Design review of a minibinder against a Clostridia abortive phage infection protein

The starting design is a 63-residue minibinder that lays two helices against the mostly helical C-terminal end of its target, an abortive phage infection protein from Clostridia (the sequence shown may be a single domain).

Target sequence: MDNYEKIIDKNNGIIYAHKLEDYRMNRHNLNSLVEKKLLKRIAHGIYAKPDKNINEFWLMGEKYKNGIYSHNTASYFYGMTDRTPLQLDMTFPSNNRIKNDLLNVHYIKKEFHDVGLTELKLDDGFVIRIYNVERTICDIIRDRNKIDLQIFNTAINEYMKRKDKNLILLSEYATKFKIEKILAQYMEVLG

Starting design: MSERIRSVVQLFALLYINKGQNGADYLRREILRYLRERLSPEDRAEAIEFMKSYGFSDSFFEE

Here is the predicted structure of the unmutated complex.
């Protein structure tokens, strides 16, 4: 219980400065561990064990708490594209202004921002905020003019192959986002 | 009919139902075109019976 190493390991090797009391730590303890190189600062308010390999997808989500992985980046995580994204697709509420060369930034009205929000645990234990598969398909269809045609077609085709696809949910999202006609047209060609 | 075709037919039915009769003319036209142009006569007959299980009437399928 008094072993800070066990607390850190339970939290995937990460310490948040705003949660120090939850760890039975204070700022002096944190500063001492950093000075002794037993922790390193990886971002504002975020510290890690010095040998912890940091997942860049997780870290970007920590930097942008309102961002949700979407579009081709979400498709990549779901195995619906064979192309690694050059920029990370994240969707933000439309009242946000995000400027980061590593991001392909998307905006949506706040009332739709949480639709289909879920979490994905990565192989290294980090958790990211991401849209579920059905919302991902809806975003790809909505923004089809910005997406390479082969990448778009692959995502739709791979979705239709999924055993876990939820067509009821997809149809509900299609109505909510008013994309029924476009979705129907692509399903007919690809089906 | 294949699992792929069944999924497409199911999705068409659900899209139409969610939209309702008002404003759904384009969905009906797309469904009828798919049934006519992309399916064998055997698959078309099976798809129609499948859609009737969702409450679609014979008049829906009349051109």
């Amino acid at each position: 219980m008094d072993n800070y190493e066990k607390i850190i390991d339970k939290n995937n090797g990460i310490i948040y400065a705003h949660k120090l009391e939850d760890y039975r730590m204070n700022r002096h303890n944190l500063n001492s561990l950093v000075e002794k190189k037993l922790l390193k600062r990886i971002a504002h308010g975020i510290y890690a064990k010095p040998d912890k390999n940091i997942n860049e997808f997780w870290l970007m989500g920590e930097k942008y708490k309102n961002g949700i992985y979407s579009h081709n980046t979400a498709s990549y995580f779901y195995g619906m594209t064979d192309r690694t994204p050059l920029q990370l697709d994240m969707t933000f509420p439309s009242n946000n202004r995000i400027k980061n060369d590593l991001l392909n930034v998307h905006y949506i009205k706040k009332e739709f921002h949480d639709v289909g929000l879920t979490e994905l645990k990565l192989d290294d234990g980090f958790v990211i905020r991401i849209y579920n598969v059905e919302r991902t398909i809806c975003d790809i269809i909505r923004d089809r003019n910005k997406i390479d045609l082969q990448i778009f077609n692959t995502a739709i085709n791979e979705y239709m192959k999924r055993k876990d696809k939820n067509l009821i949910l997809l149809s509900e999202y299609a109505t909510k986002f008013k994309i029924e006609k476009i979705l129907a047209q692509y399903m007919e060609v690809l089906g | 009919m294949s699992e792929r075709i069944r999924s497409v037919v199911q999705l068409f039915a659900l899209l139409y139902i969610n939209k309702g009769q008002n404003g759904a003319d384009y969905l009906r036209r797309e469904i009828l075109r798919y049934l006519r142009e992309r399916l064998s006569p055997e698959d078309r007959a099976e798809a129609i019976e499948f859609m009737k299980s969702y409450g679609f009437s014979d008049s829906f399928f009349e051109e």

Binder helix 1 supplies most of the interface. Its L11 sits among target L170, S171, L183 and M187, with binder F12, L14 and L15 packed alongside. At one end, binder R4 reaches target N157, M160 and L190; at the other, binder N18 hydrogen-bonds to target S171 and binder K19 pairs with target E180. Helix 2 gathers E30, R33, Y34 and R38 around target E188.

All structures and changes in binding described here are predicted, not measured. Each mutant is made from the incumbent, the best design so far, and compared with it.

1. F12Y/N18R probably improves binding, going by the prediction. Binder Y12 keeps the ring's contact with target A184 and adds a hydrogen bond to target E188. Binder R18 gives up asparagine's bond to the backbone of target S171, but still hydrogen-bonds to that residue and stretches along target E172 and T175. Binder R38 loses its bond to the target backbone. Either swap could account for the gain, and both are carried forward.

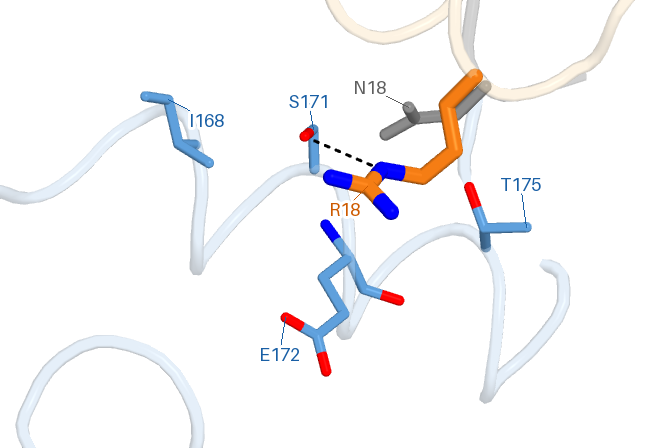
N18R is shown with the old side chain in gray, the new one in orange, and target I168, S171, E172 and T175 in blue. Throughout, dashed lines are the polar contacts of just the one model drawn; the text goes by what most predictions agree on, which may be fewer bonds.

2. The binder receives R18H/R38L, and the predicted outcome for binding is a steep decline. The mutant cannot be placed reliably on the target, so only the old contacts offer clues. Histidine may be too short to follow arginine along target E172 and T175, and leucine cannot keep the salt bridge that the incumbent's R38 makes with target E188. Neither swap is kept.

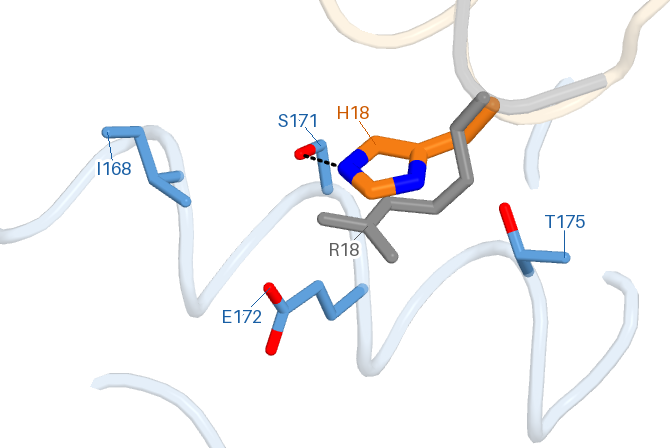
R18H is shown beside target I168, S171, E172 and T175.

3. The way I read the prediction, K19A is a loss for binding. Alanine removes the salt bridge to target E180 and finds no lasting contact in its place. Binder R38 also loses its bridge to target E188. Charge pairing at the end of helix 1 appears to be useful, and K19 stays.

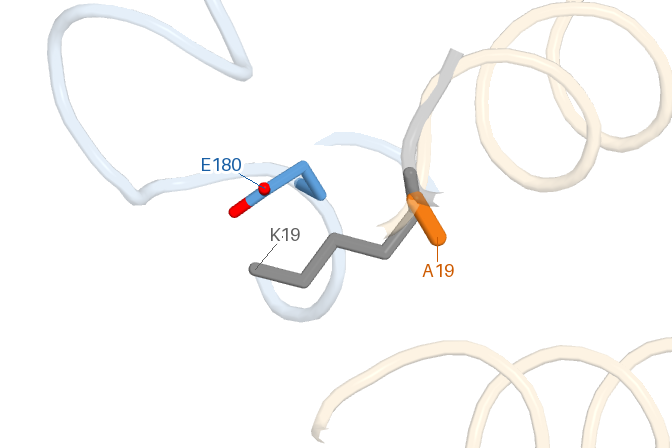
K19A is shown beside target E180.

4. R4Q is expected to impair binding severely. In the incumbent, R4 hydrogen-bonds to target N157 and the backbone of M187 and L190, while lying against M160 and G191. The shorter, neutral glutamine retains only the L190 bond. New contacts from binder V8, Y12 and R38 apparently do not compensate, which suggests that this incumbent relies on arginine to secure the start of helix 1.

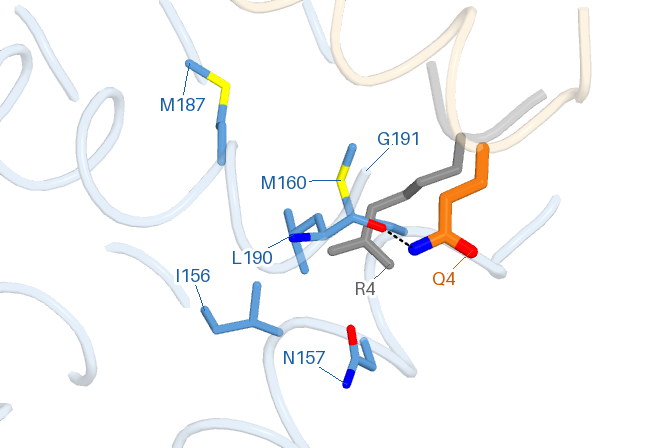
R4Q is shown among target N157, M160, M187, L190 and G191.

5. The binder is changed by L11N/K19A, and the computed outcome is a sharp fall in binding. No dependable bound arrangement emerges. Asparagine would put a polar amide among target L170, L183 and M187, where it would shed water with little to bond to. That is a plausible added cost beyond the already unfavorable K19A, although L11N is not tested alone.

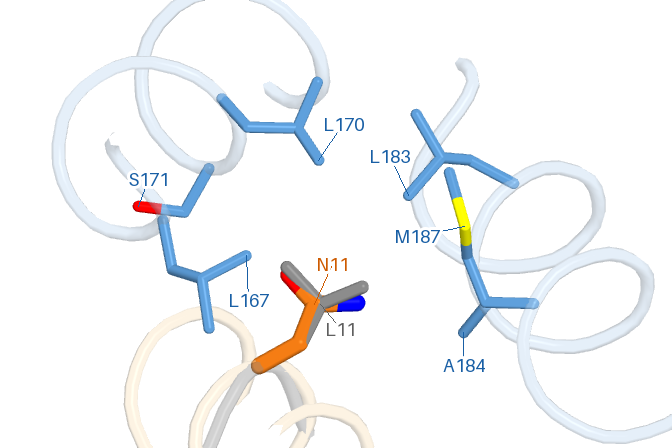
L11N is laid onto the incumbent's pose among target L167, L170, S171, L183, A184 and M187.

6. As I see it, L14Y/L15H is a heavy loss for predicted binding. The incumbent's L14 rests on target L167 and I168, and its L15 on target S171 and E180. Bulkier, more polar rings may fit poorly along this closely packed face, but the mutant's position is too uncertain to show which swap matters more.

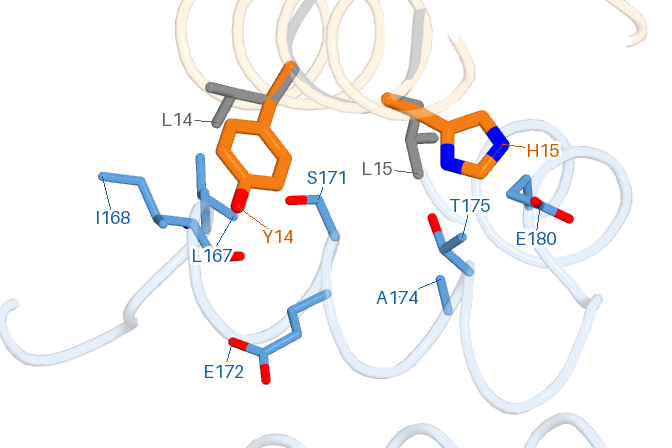
L14Y/L15H is overlaid on the incumbent's pose near target L167, I168, S171 and E180.

7. V8H/R18K probably impairs binding greatly, according to the model. It yields no trustworthy complex to inspect. Histidine may crowd the spot where the compact binder V8 meets target E188. Lysine keeps the charge of binder R18 but lacks its flat, hydrogen-bonding guanidinium group, which may matter beside target S171. The effects cannot be separated, and the incumbent stands.

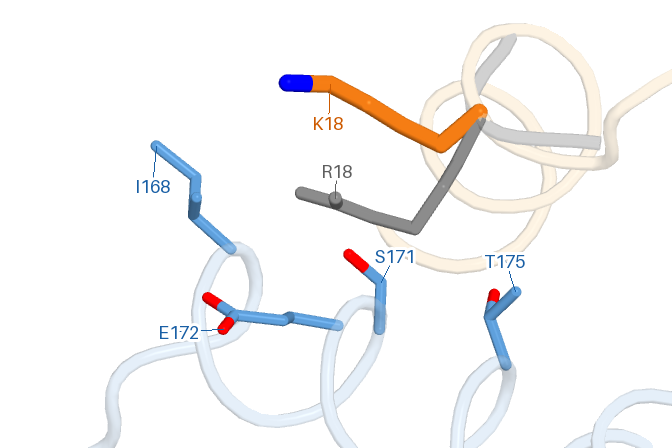
R18K is superimposed on the incumbent's pose beside target I168, S171, E172 and T175.

8. The next change is L15F/R33E, and the outcome for modelled binding is a large decline. Binder F15 keeps the leucine's contacts and also reaches target A174 and L183. Binder E33, however, loses the salt bridge to target E188 and adds negative charge to a region that already holds binder E30. Binder S7 also loses its hydrogen bond to target K165. The charge reversal is my main suspect, though the larger ring may contribute.

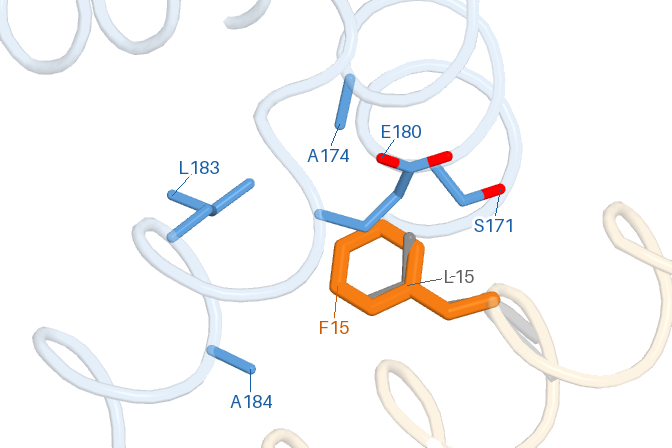
L15F is shown against target S171, A174, E180, L183 and A184.

9. To my eye, L11R/L15T is a major loss for predicted binding. The model does not settle on a placement. Arginine would bring a charge into the hydrophobic patch around target L183 and M187, while threonine offers less packing surface than leucine and is less favorable in a helix. Both swaps are discarded.

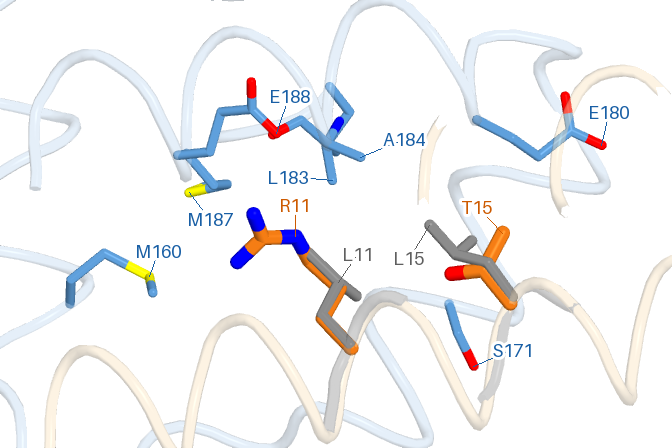
L11R/L15T is laid onto the incumbent's pose near target S171, E180, L183, A184 and M187.

10. Q10M/K19A is predicted to impair binding. Binder M10 lies against target L167 just as glutamine does, with no new partner. The salt bridges to target E180 and, from binder R38, to target E188 disappear as they do with K19A alone. That swap could explain the result, and methionine does not rescue it.

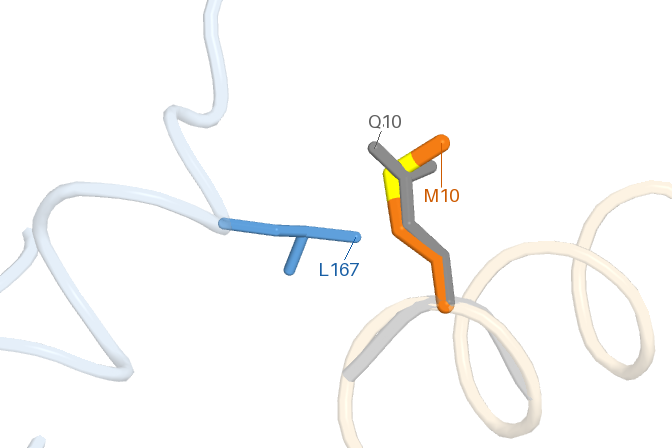
Q10M is shown beside target L167.

11. The binder takes on S7N/R38K, and the predicted outcome is an improvement in binding. Binder N7 trades serine's hydrogen bond to target K165 for packing against target M160 and K165. Binder K38 only grazes target E188, where arginine forms a salt bridge. Binder R4 also rearranges, giving up its contacts with target N157 and M160 and its bond to L190 for bonds to the backbone of E188 and G191. A closer fit around position 7 may outweigh the lost bridge, but neither swap is isolated. Both enter the new incumbent.

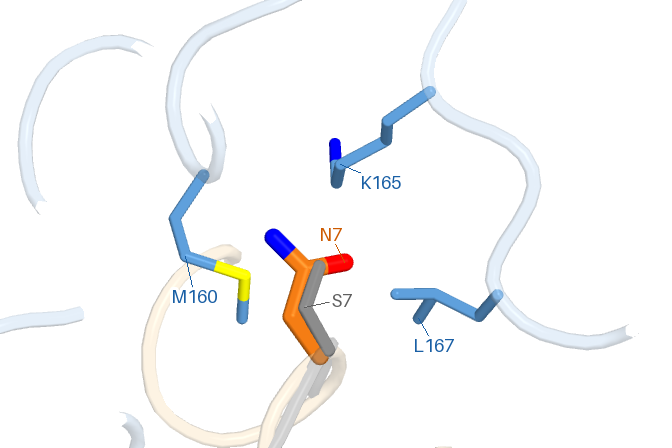
S7N is shown beside target M160, K165 and L167.

12. My reading is that R4Y/N7D is a large loss for computed binding. Binder Y4 leans on target M160 and L190 but lacks arginine's hydrogen bonds to the target's C-terminal backbone. Binder D7 gains a salt bridge to target K165 while binder E3 loses its own, so the lysine merely changes partners. Binder V8 and L11 also lose contact with target E188 and L183, respectively, hinting that the disturbance spreads along the helix.

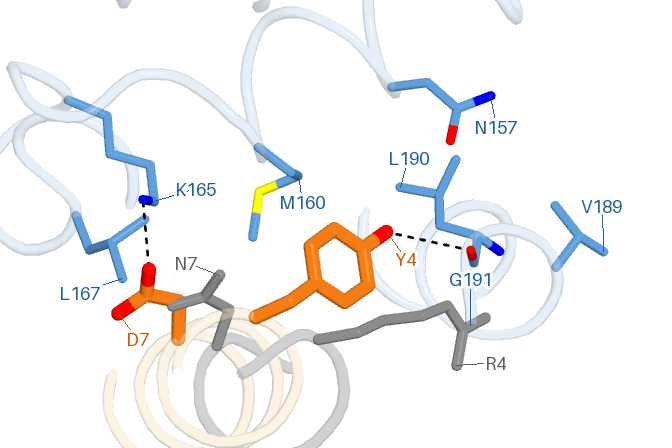
R4Y/N7D is shown among target M160, K165, L167, V189, L190 and G191.

13. Q10L probably weakens binding, on this prediction. Leucine might seem a natural partner for target L167, but glutamine already makes that contact and leucine adds no other. The salt bridge between binder E3 and target K165 is lost, which may contribute; the contacts at position 10 itself do not explain the decline. Q10 stays.

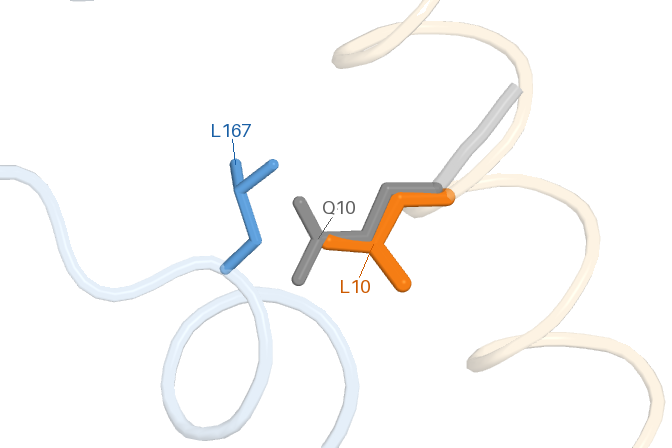
Q10L is shown beside target L167.

14. A single swap is made, L11F, and the outcome for predicted binding is an improvement. The ring keeps the contacts with target L170, L183 and M187 and extends to S171 and A184. Binder V8, Y12 and R18 gain packing too, although binder R4 loses its bond to target G191. The central patch appears to have room for a larger nonpolar side chain than leucine. This mutant becomes the incumbent.

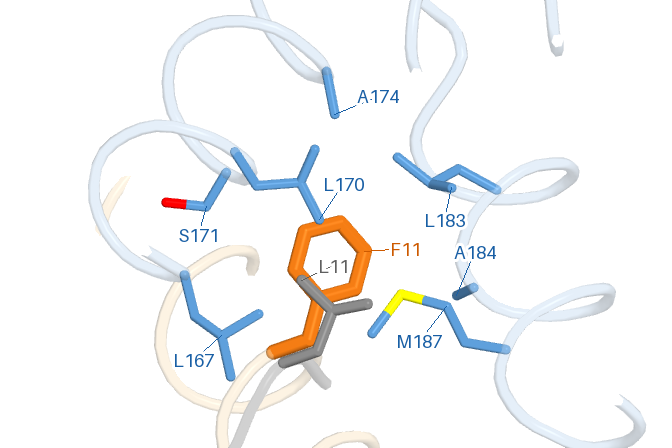
L11F is shown among target L170, S171, L183, A184 and M187.

15. The way I see it, E30R/Y34F is a severe loss for modelled binding. Binder R30 replaces a like-charge approach to target E188 with a salt bridge and touches target Q185, while binder F34 still rests against E188. These local contacts look favorable and do not explain the result. Farther away, binder R4 changes partners and binder N7 loses a bond to the backbone of target M160. That shift, or the missing tyrosine hydroxyl, may be involved. Neither swap is kept.

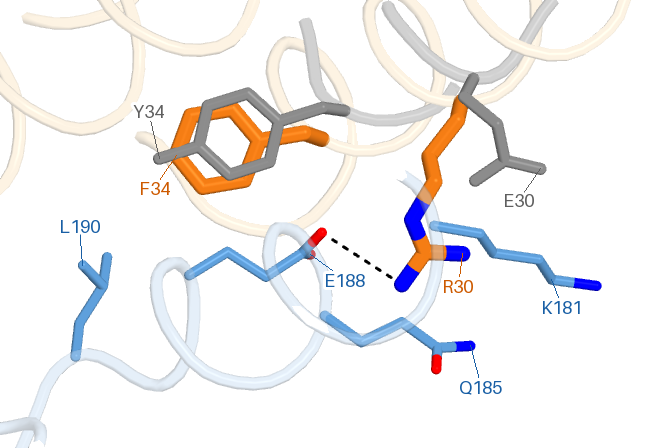
E30R/Y34F is shown near target K181, Q185, E188 and L190.

16. R4N probably makes little difference to predicted binding. Asparagine still touches target G191 but loses the contact with L190 and the bond to the E188 backbone, and binder N7 comes off target K165. The contrast with R4Q in mutant 4 suggests that the swaps adopted since then have made the arginine less important. The incumbent is retained.

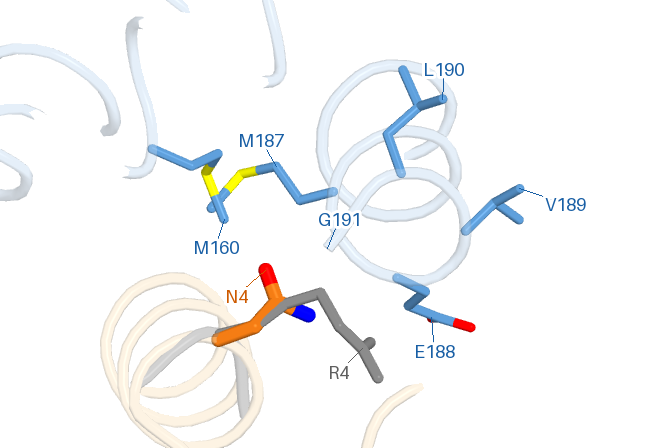
R4N is shown near target M160, M187, E188, V189, L190 and G191.

17. The binder is altered by R4A, and the expected outcome for binding is essentially no change. Alanine only brushes target G191 and has no side-chain hydrogen bonds to offer. This supports the inference that, in this incumbent, arginine's contacts bring little net benefit. R4 remains.

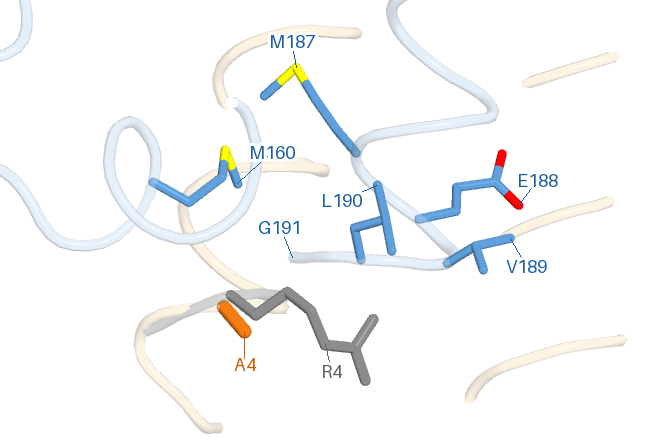
R4A is shown near target M160, M187, E188, V189, L190 and G191.

The best design is mutant 14, which carries S7N/L11F/F12Y/N18R/R38K relative to the start. It is predicted to bind far better than the starting design, and its interface is modelled with confidence.

Final design: MSERIRNVVQFYALLYIRKGQNGADYLRREILRYLREKLSPEDRAEAIEFMKSYGFSDSFFEE

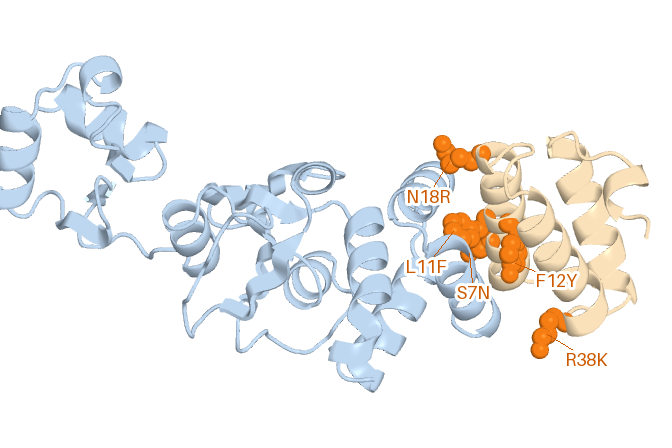
The final complex is shown with the target in pale blue, the binder in pale orange, and the side chains that differ from the start as orange spheres.

Against this target, the predictions favor a helix with a large nonpolar side chain at binder position 11, filling the patch around target L170, L183, A184 and M187. Phenylalanine there is the only gain traced to a single swap. The best design flanks it with a compact V8 and leucines at 14 and 15. Every mutant that puts a more polar residue at one of these positions fares far worse, though each carries a second swap.

Around that center, the predictions favor binder K19 opposite target E180, and glutamine over leucine at position 10. They also favor, as members of paired swaps, binder N7 beside target M160 and K165, binder Y12 hydrogen-bonded to target E188, and binder R18 along target S171, E172 and T175. Position 4 depends on its surroundings: arginine matters in an early design but can give way to asparagine or alanine in the best one. On helix 2, the predictions support keeping E30, R33 and Y34 around target E188. Charge reversals there are best avoided or tested singly, since each accompanies a large predicted loss, even when it creates a salt bridge.